# Side-chain swaps in a nanobody against a Pseudomonadota endonuclease

The target is an endonuclease from Pseudomonadota, possibly a single domain of it: MTAHLTLATALCVLGAALPATAQEIERTYPSPTAFIASTVTVPEGSEIIFLSGQLPDVADTTAAPGTVAAYGDTETQSESTFAKISALLATRDLTMGDVVSMTVYLVAPPGSDRMDFAAMMRAYNRYFGTAEQPNRPSRSTVQVAGLAAPGFLVEIEVTAARAAD

The starting nanobody, numbered sequentially along its chain: QVQLQESGGGLVQAGGSLRLSCAASGITGRIIYSAWYRQTPGKQRERIAIILSDGTTQYVDSVKGRFTISRDDAKNTMYLQMNSLIPEDTAVYYCNLHVSLLEGVRDFWGRGTQVTVSS

Structure prediction before any mutation:
Amino acid sequence: MTAHLTLATALCVLGAALPATAQEIERTYPSPTAFIASTVTVPEGSEIIFLSGQLPDVADTTAAPGTVAAYGDTETQSESTFAKISALLATRDLTMGDVVSMTVYLVAPPGSDRMDFAAMMRAYNRYFGTAEQPNRPSRSTVQVAGLAAPGFLVEIEVTAARAAD
Amino acid sequence: QVQLQESGGGLVQAGGSLRLSCAASGITGRIIYSAWYRQTPGKQRERIAIILSDGTTQYVDSVKGRFTISRDDAKNTMYLQMNSLIPEDTAVYYCNLHVSLLEGVRDFWGRGTQVTVSS
């Protein structure tokens, strides 16, 4: 009895090929002037470059080896350490703007029981959040009891990333 | 203020050698690294050699084994020894200092020196 032929109209949507869009490393900040990112998202297919923790170079060759006098105060050691990180990144065709994660290890200088966080930040601010390089990484900063040798007040470990083409 | 002056460019036959010099003056701040770049017409400037403060060097593949970057800190002078030159090495060569200043990081450049390698 009575077959209802329902003509299903197949709507052929001719899909335009979507352009391939490269995903970028995305950063969120608590404010436009924040010193660090709240998040850094590294998209699938990105090259990830882990740098070993960097230590400062000798600043004063006339001082006794293995002393704070030889390496300098926290600001001097931080500046040296950031410069070394920048130089290593350059050998991979990367910049400080490509740093996605950072851990800063600080030792309290002689005569204090607290790390000199402000001194480290003065060096950090030369490399991050500037007009020339506005990117900032996710970051932790912690006080530690000591580093690999006496006189070191600063070690900085970073990870960088390069987005896929 | 930092000023850079290249010298030692010129015309050379294929298979020949040149030594470029870069004299620096007015250096302030911390030198992060020193480098040589080259540029052919219509292309972007390419970094071909880098030397870090600890003496570590790196080269792009096209010059590795033929070019050597070095420096003389007493003279504030950087060098590029170029051996086994080929016509594809024809370019303007620039020296570069990558410098940390109190206000941030900056690049300083020389005016460039022409190297022409004839076949």
């Amino acid at each position: 009895m009575t077959a209802h032929l329902t003509l299903a109209t197949a709507l052929c949507v001719l899909g335009a090929a979507l352009p391939a869009t490269a995903q970028e490393i995305e950063r969120t900040y608590p404010s436009p002037t924040a010193f660090i990112a709240s998040t850094v998202t590294v998209p699938e297919g990105s090259e990830i470059i882990f740098l070993s923790g960097q230590l400062p170079d000798v600043a004063d060759t006339t001082a006794a080896p293995g002393t704070v006098a030889a390496y300098g105060d926290t600001e001097t050691q931080s500046e040296s350490t950031f410069a070394k990180i920048s130089a290593l990144l350059a050998t991979r065709d990367l910049t400080m703007g490509d740093v996605v994660s950072m851990t800063v290890y600080l030792v309290a200088p002689p005569g204090s029981d607290r790390m000199d966080f402000a001194a480290m930040m003065r060096a950090y601010n030369r490399y991050f959040g500037t007009a020339e390089q506005p990117n900032r990484p996710s970051r932790s900063t912690v006080q530690v009891a000591g580093l690999a040798a006496p006189g070191f007040l600063v070690e900085i470990e970073v990870t960088a990333a390069r987005a896929a083409d | 203020q930092v000023q850079l002056q290249e010298s030692g460019g010129g015309l050379v036959q294929a298979g020949g050698s040149l030594r470029l010099s870069c004299a620096a003056s007015g250096i302030t701040g911390r030198i992060i690294y020193s480098a040589w770049y080259r540029q052919t017409p219509g292309k972007q400037r390419e970094r071909i050699a880098i030397i870090l403060s600890d003496g570590t060097t790196q080269y792009v593949d096209s010059v590795k084994g033929r070019f050597t970057i070095s420096r003389d800190d007493a003279k504030n002078t950087m060098y590029l020894q170029m051996n086994s030159l080929i016509p594809e090495d024809t370019a303007v060569y620039y020296c570069n200092l990558h410098v940390s200043l109190l206000e941030g990081v900056r690049d300083f450049w020389g005016r460039g020196t022409q190297v022409t390698v004839s076949s």

Every structure here is a model, and every binding outcome is a prediction drawn from the modeled interface, not a measurement.

## Step 1: histidine 98 to arginine, serine 100 to valine, leucine 102 to proline, glycine 104 to proline

All four sit in the binder's CDR3. Ser100 hydrogen-bonds to target Glu79 and Tyr127, His98 grazes target Ser86, and Leu102 and Gly104 brush target Arg126.

This variant is predicted to engage the target far less tightly than the starting design, which remains the current lead. It has no reliable docked position. Two prolines may overconstrain the loop, though no swap can be singled out.

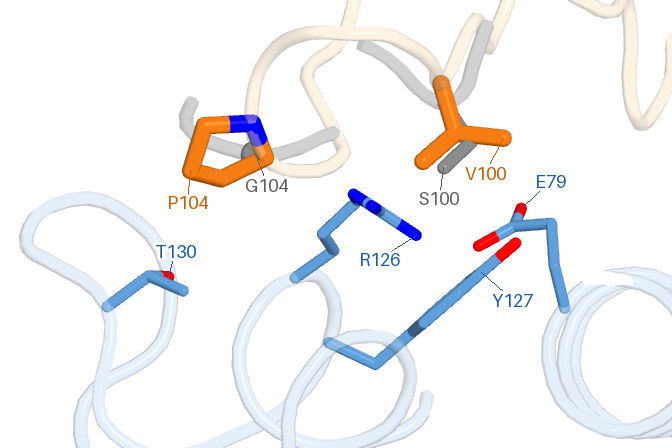
Serine 100 to valine and glycine 104 to proline near target Glu79, Arg126, Tyr127 and Thr130, with old side chains gray, new ones orange and target residues blue. In every panel, a dashed line is a polar contact in that particular model; the text goes by what most predictions agree on, which may be fewer bonds.

## Step 2: isoleucine 32 to tryptophan, tyrosine 33 to arginine

In CDR1, Ile32 nestles among target Ala83, Ser86, Ala87 and Tyr127, while Tyr33 rests on target Ala90.

The pair sharply reduces predicted affinity and is dropped. The model cannot place the binder with confidence; a bulky indole and a new charge probably fit this alanine-rich helix face poorly.

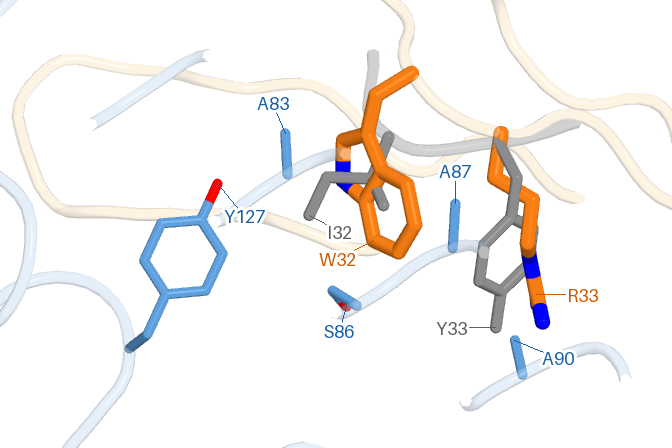
Isoleucine 32 to tryptophan and tyrosine 33 to arginine, overlaid on the earlier pose, with target Ala83, Ser86, Ala87, Ala90 and Tyr127.

## Step 3: glycine 104 to aspartate

Gly104 only skims target Arg126.

Introducing aspartate impairs predicted binding, so glycine stays. Asp104 meets target Thr130, and the binder's Leu102 gains a backbone hydrogen bond to target Arg126. Those gains don't explain the loss, though a carboxylate near target Glu132 may carry a cost.

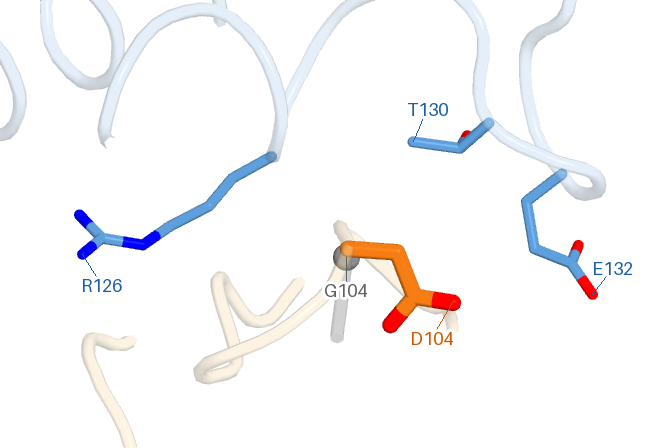
Glycine 104 to aspartate beside target Arg126, Thr130 and Glu132.

## Step 4: arginine 30 to phenylalanine, tyrosine 33 to tryptophan, serine 53 to aspartate, leucine 102 to glutamine

Arg30 in CDR1 forms a salt bridge with target Glu79 and lies against target Ser80 and Ala83. Tyr33 covers target Ala90, while Ser53 in CDR2 and Leu102 just reach target Asp57 and Arg126, respectively.

The set is a large predicted setback and is discarded. No dependable complex emerges. Removing a salt bridge and putting one aspartate near another are both plausible causes.

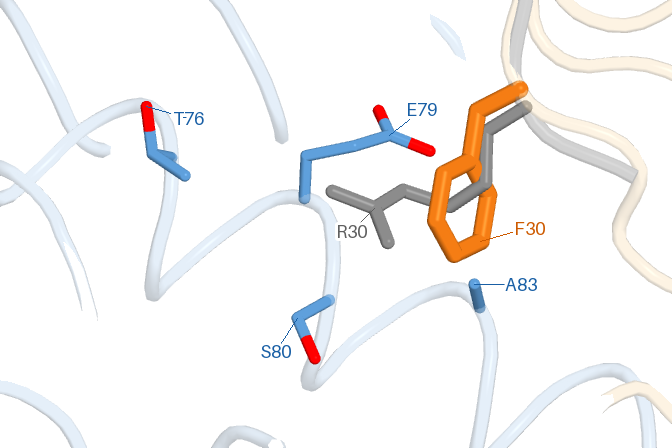
Arginine 30 to phenylalanine by target Thr76, Glu79, Ser80 and Ala83.

## Step 5: glutamine 58 to histidine

Gln58, in CDR2, leans on target Thr91.

With histidine, the binder is predicted to hold the target more tightly, and it becomes the current lead. His58 touches the same threonine, so the contacts offer little explanation; perhaps a flat, less flexible ring sits better there.

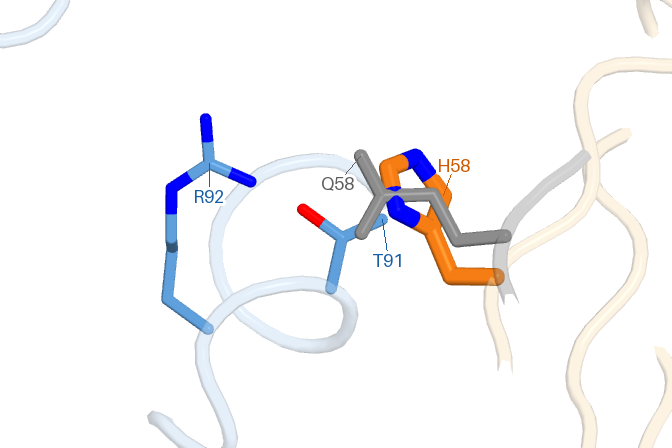
Glutamine 58 to histidine next to target Thr91 and Arg92.

## Step 6: leucine 101 to asparagine

Leu101, in CDR3, has only a glancing contact with target Arg126.

The swap lowers computed affinity and is left behind. Asn101 is just as peripheral, and the contacts give no reason for the drop.

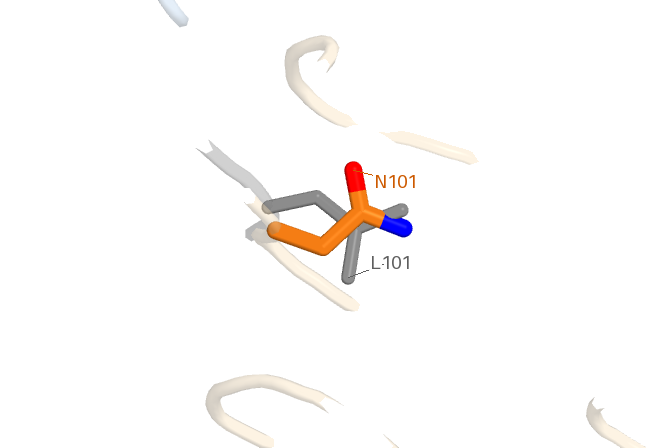
Leucine 101 to asparagine, with no target residue near enough to draw.

## Step 7: serine 100 to valine, glycine 104 to asparagine

Ser100 hydrogen-bonds to target Glu79 and Tyr127, and Gly104 lies at the edge of target Arg126.

Together the swaps impair predicted binding, and the current lead stands. Val100 fits against target Glu79, Arg126 and Tyr127, Asn104 hydrogen-bonds to target Glu132, and Leu102 gains a backbone bond to target Arg126. But the binder's Arg30 and Arg106 lose their salt bridges to Glu79 and Glu132, respectively, which may outweigh the gains.

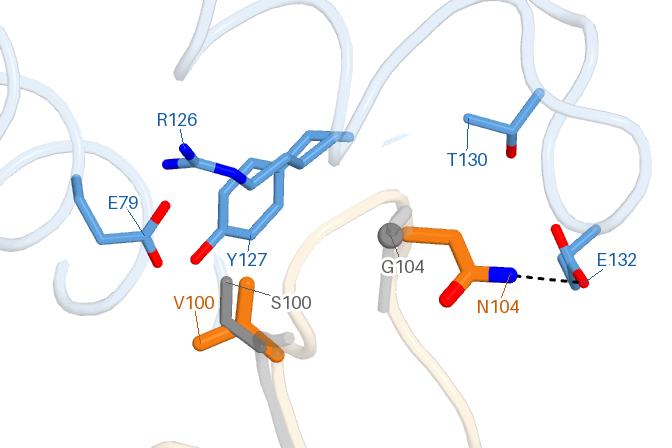
Serine 100 to valine and glycine 104 to asparagine among target Glu79, Arg126, Tyr127, Thr130 and Glu132.

## Step 8: leucine 102 to asparagine, valine 105 to alanine

Leu102 brushes target Arg126. Val105, also in CDR3, bonds backbone to backbone with that arginine and presses on target Tyr127.

The pair is a major setback for modeled binding and is not kept. Ala105 retains both interactions and Asn102 stays marginal. Lost hydrophobic surface could contribute, but the contacts don't account for so large a fall.

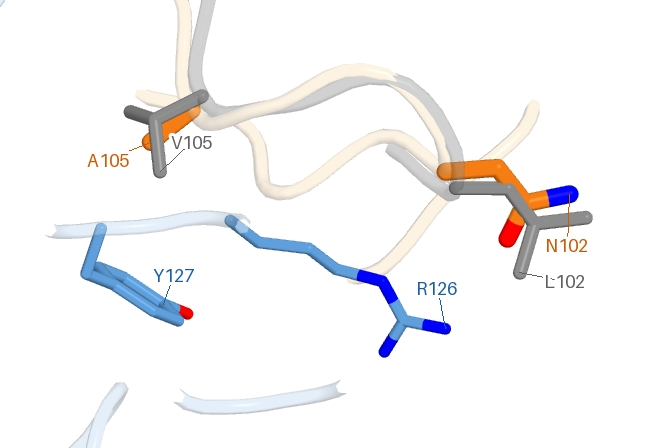
Valine 105 to alanine and leucine 102 to asparagine near target Arg126 and Tyr127.

## Step 9: serine 34 to alanine, histidine 58 to glutamine, valine 99 to isoleucine, valine 105 to alanine

Ser34 in CDR1 and Val99 in CDR3 have no lasting target contact. His58 rests on target Thr91, and Val105 holds target Arg126 and Tyr127.

This binder is expected to engage much less tightly than the current lead, which stays. Ala34 and Ile99 remain off the interface, Ala105 keeps its partners, and Gln58 adds a hydrogen bond to the Thr91 backbone. Framework Arg47, however, loses its packing against target Ala90. Undoing the histidine swap probably contributes to the loss.

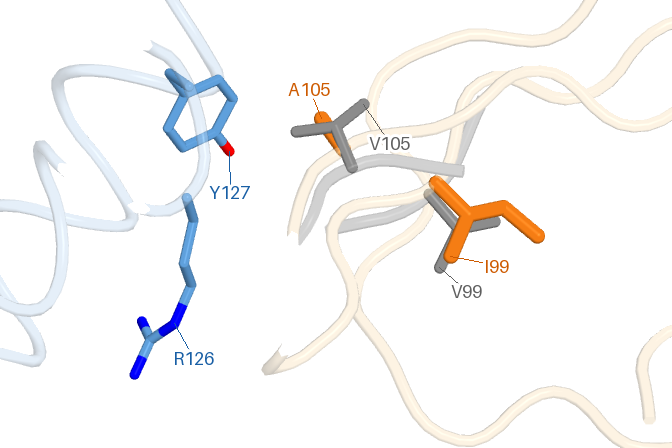
Valine 105 to alanine and valine 99 to isoleucine with target Arg126 and Tyr127.

## Step 10: isoleucine 50 to leucine, leucine 102 to asparagine, glycine 104 to asparagine, valine 105 to alanine

Ile50, in CDR2, touches target Ala90. Leu102 and Gly104 graze target Arg126, while Val105 bonds to its backbone and contacts target Tyr127.

The combination enhances predicted affinity, and all four swaps enter the current lead. Leu50 spans target Ala90 and Thr91, Asn102 makes a backbone hydrogen bond to Arg126, and Ala105 keeps its contacts. Asn104 meets target Thr130 and hydrogen-bonds to target Glu132, although the binder's Arg106 loses its salt bridge there. Since the swaps at 102 and 105 fared badly as a pair, Leu50, Asn104 or both apparently tip the balance.

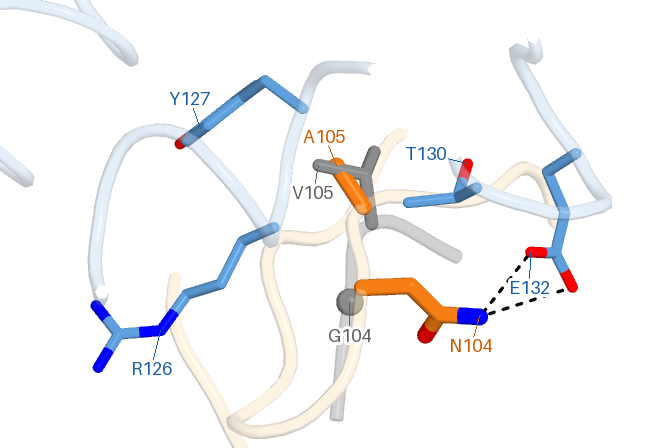
Valine 105 to alanine and glycine 104 to asparagine against target Arg126, Tyr127, Thr130 and Glu132.

## Step 11: serine 100 to valine, leucine 101 to asparagine

Ser100 still hydrogen-bonds to target Glu79 and Tyr127, and Leu101 skims target Arg126.

The two swaps improve predicted binding and are carried forward. Val100 nestles among Glu79, Arg126 and Tyr127, Asn101 stays peripheral, and the binder's Asn104 slips off target Thr130. Both swaps appeared in weaker variants earlier, so their value seems to depend on each other or on the altered surroundings.

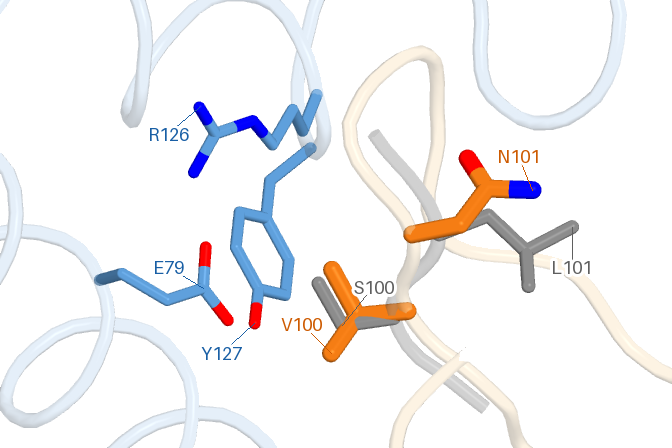
Serine 100 to valine and leucine 101 to asparagine by target Glu79, Arg126 and Tyr127.

## Step 12: asparagine 104 to aspartate

Asn104 lies against target Glu132 and hydrogen-bonds to it.

Aspartate is roughly neutral for predicted binding, and asparagine stays. Asp104 trades Glu132 for target Thr130, as one might expect of like charges, which suggests the hydrogen bond is dispensable.

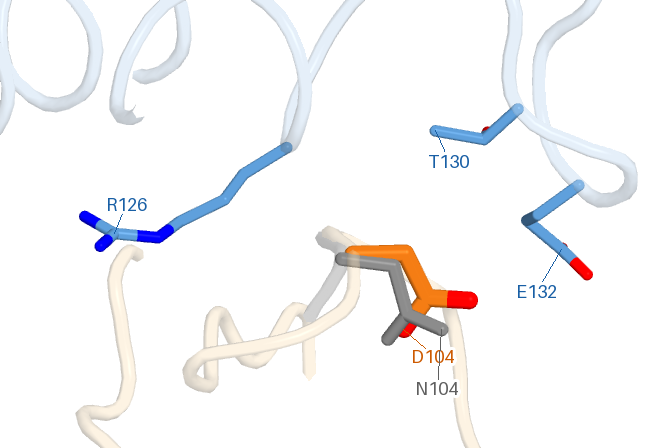
Asparagine 104 to aspartate near target Arg126, Thr130 and Glu132.

## Step 13: valine 100 to leucine

Val100 sits among target Glu79, Arg126 and Tyr127.

The leucine variant is predicted to bind far less tightly, so valine remains. Leu100 has the same partners and the binder's His98 gains a hydrogen bond to target Ser86, but its Ile32 loses Tyr127. The longer side chain probably crowds the site and disturbs the neighboring CDR1.

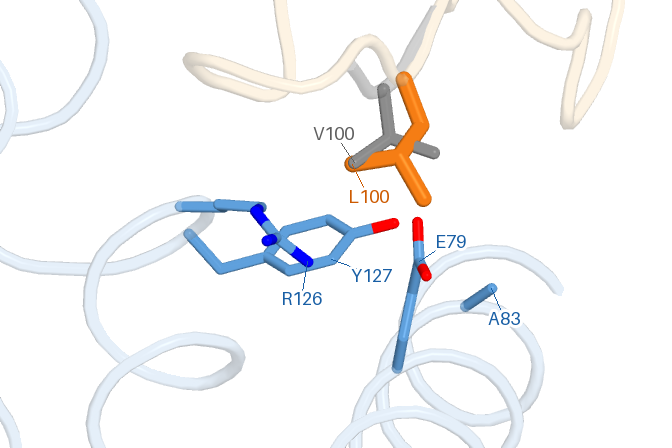
Valine 100 to leucine amid target Glu79, Ala83, Arg126 and Tyr127.

## Step 14: alanine 105 to glycine

Ala105 bonds to the backbone of target Arg126 and touches target Tyr127.

Glycine greatly reduces computed affinity and is not adopted. Both interactions go, leaving faint contact with Arg126 and target Glu132. The binder's Ile32 loses Tyr127 and its Val100 loses target Glu79 and Arg126, although Arg30 and Asn104 pick up target Ala83 and Thr130, respectively. Removing the methyl group likely loosens the loop.

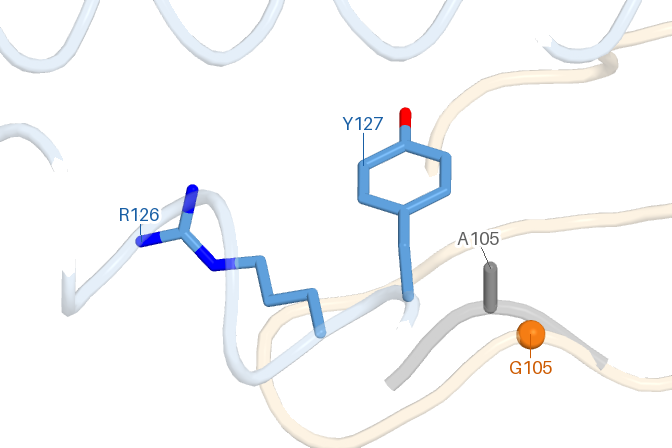
Alanine 105 to glycine beside target Arg126 and Tyr127.

## Step 15: leucine 52 to tyrosine, asparagine 101 to glutamine, glutamate 103 to serine, asparagine 104 to threonine

Leu52, in CDR2, lies on target Ala87 and Thr91. In CDR3, Asn101 and Glu103 graze target Arg126, Glu103 also brushes target Asn125, and Asn104 bonds to target Glu132.

These swaps severely impair predicted binding and are dropped. The docking becomes uncertain. Tyrosine may be too large against the helix, but it isn't tested alone.

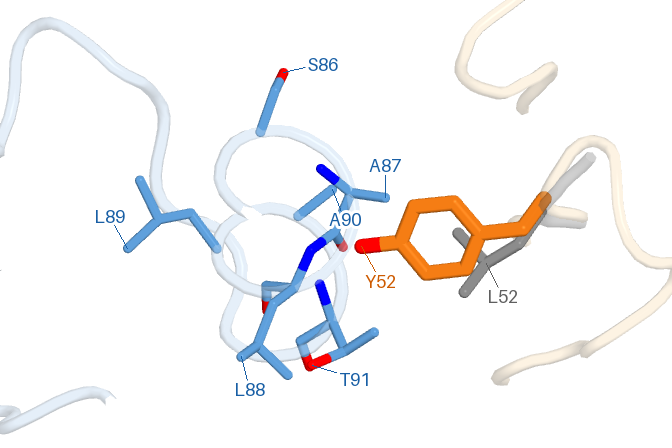
Leucine 52 to tyrosine, overlaid on the earlier pose, along target residues Ser86 through Thr91.

## Step 16: asparagine 102 to aspartate, asparagine 104 to threonine

Asn102 makes a backbone hydrogen bond to target Arg126, and Asn104 bonds to target Glu132.

The pair is about neutral for modeled binding, leaving the current lead in place. Asp102 keeps the backbone bond, which needs no particular side chain. Thr104 only brushes target Arg126, Thr130 and Glu132, while the binder's His98 gains a hydrogen bond to target Ser86. Both positions seem tolerant of small polar residues here.

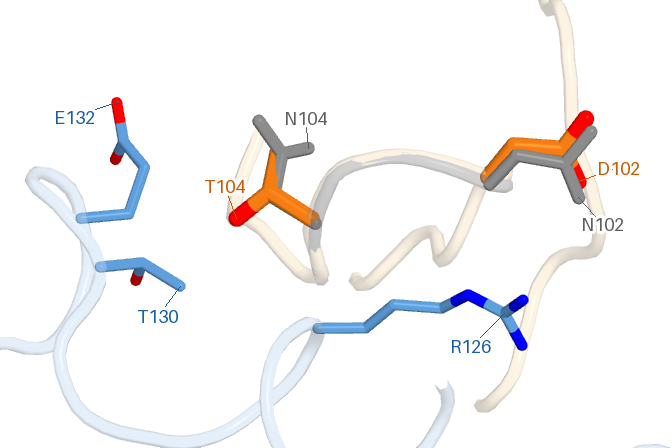
Asparagine 104 to threonine and asparagine 102 to aspartate near target Arg126, Thr130 and Glu132.

## Step 17: leucine 50 to lysine, valine 100 to isoleucine, glutamate 103 to glutamine, alanine 105 to arginine

Leu50 covers target Ala90 and Thr91, and Val100 contacts target Glu79, Arg126 and Tyr127. Glu103 skims target Asn125 and Arg126, while Ala105 holds Arg126 and Tyr127.

This variant is predicted to engage far more weakly than the current lead and is set aside. The model finds no convincing arrangement. Long, charged side chains at two snug nonpolar contacts are the likeliest trouble.

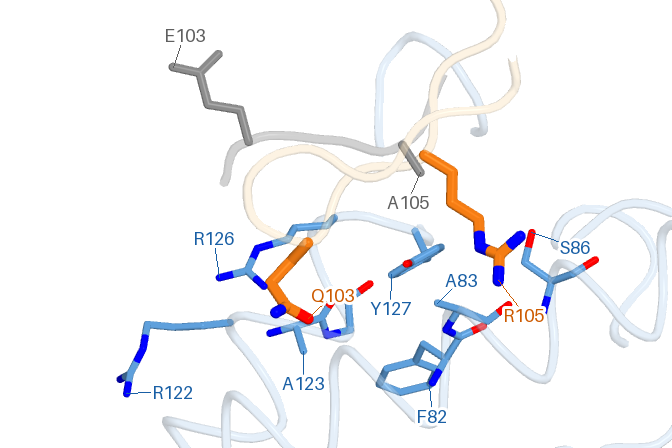
Alanine 105 to arginine and glutamate 103 to glutamine, overlaid on the earlier pose, with target residues including Phe82, Ser86, Arg126 and Tyr127.

## Step 18: valine 100 to leucine, asparagine 101 to leucine, glutamate 103 to glycine, asparagine 104 to tyrosine

Val100 fits among target Glu79, Arg126 and Tyr127. Asn101 and Glu103 sit at the fringe near target Arg126, and Asn104 bonds to target Glu132.

The set strongly reduces predicted affinity and is not kept. The binder has no trustworthy placement. Leu100, very costly on its own, probably contributes.

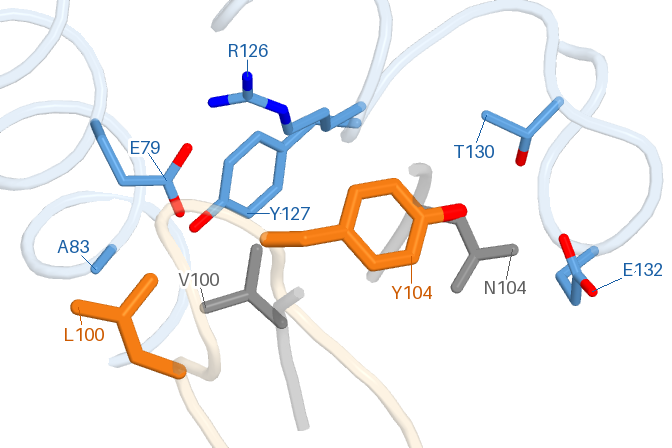
Valine 100 to leucine and asparagine 104 to tyrosine with target Glu79, Ala83, Arg126, Tyr127, Thr130 and Glu132.

## What this target wants from a binder

The best design is the one from step 11, carrying Leu50, His58, Val100, Asn101, Asn102, Asn104 and Ala105. Its interface is modeled with confidence, and it is predicted to bind far better than the start.

Final sequence: QVQLQESGGGLVQAGGSLRLSCAASGITGRIIYSAWYRQTPGKQRERIALILSDGTTHYVDSVKGRFTISRDDAKNTMYLQMNSLIPEDTAVYYCNLHVVNNENARDFWGRGTQVTVSS

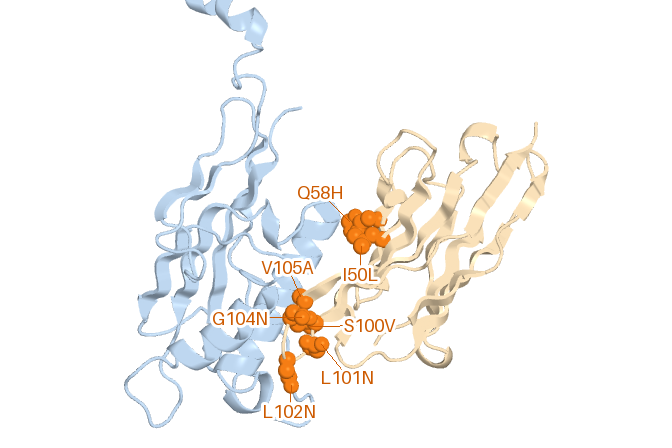
The whole final complex, with the target pale blue, the binder pale orange and side chains that differ from the start as orange spheres.

Along the target helix bearing Ala83, Ala87, Ala90 and Thr91, the predictions favor close, largely nonpolar cover from the binder's Ile32, Tyr33, Leu50 and Leu52. Framework Arg47 bonds to the Ala90 backbone, and His58 beside Thr91 is the only gain traced to a single swap. In the final model, the binder's Arg30 and Arg106 form salt bridges with target Glu79 and Glu132, respectively.

Around target Arg126 and Tyr127, the predictions favor a compact CDR3: valine at 100, alanine at 105, and backbone hydrogen bonds from 102 and 105 to Arg126. Small polar residues suit 102 and 104 in this setting. Leucine at 100 and glycine at 105 are the clearest things to avoid. Prolines in CDR3, and bulkier or charged replacements against the helix, also look unfavorable, though they appear only alongside other swaps. Several of the retained residues first turn up in weaker variants, so the predictions favor judging CDR3 swaps in combination.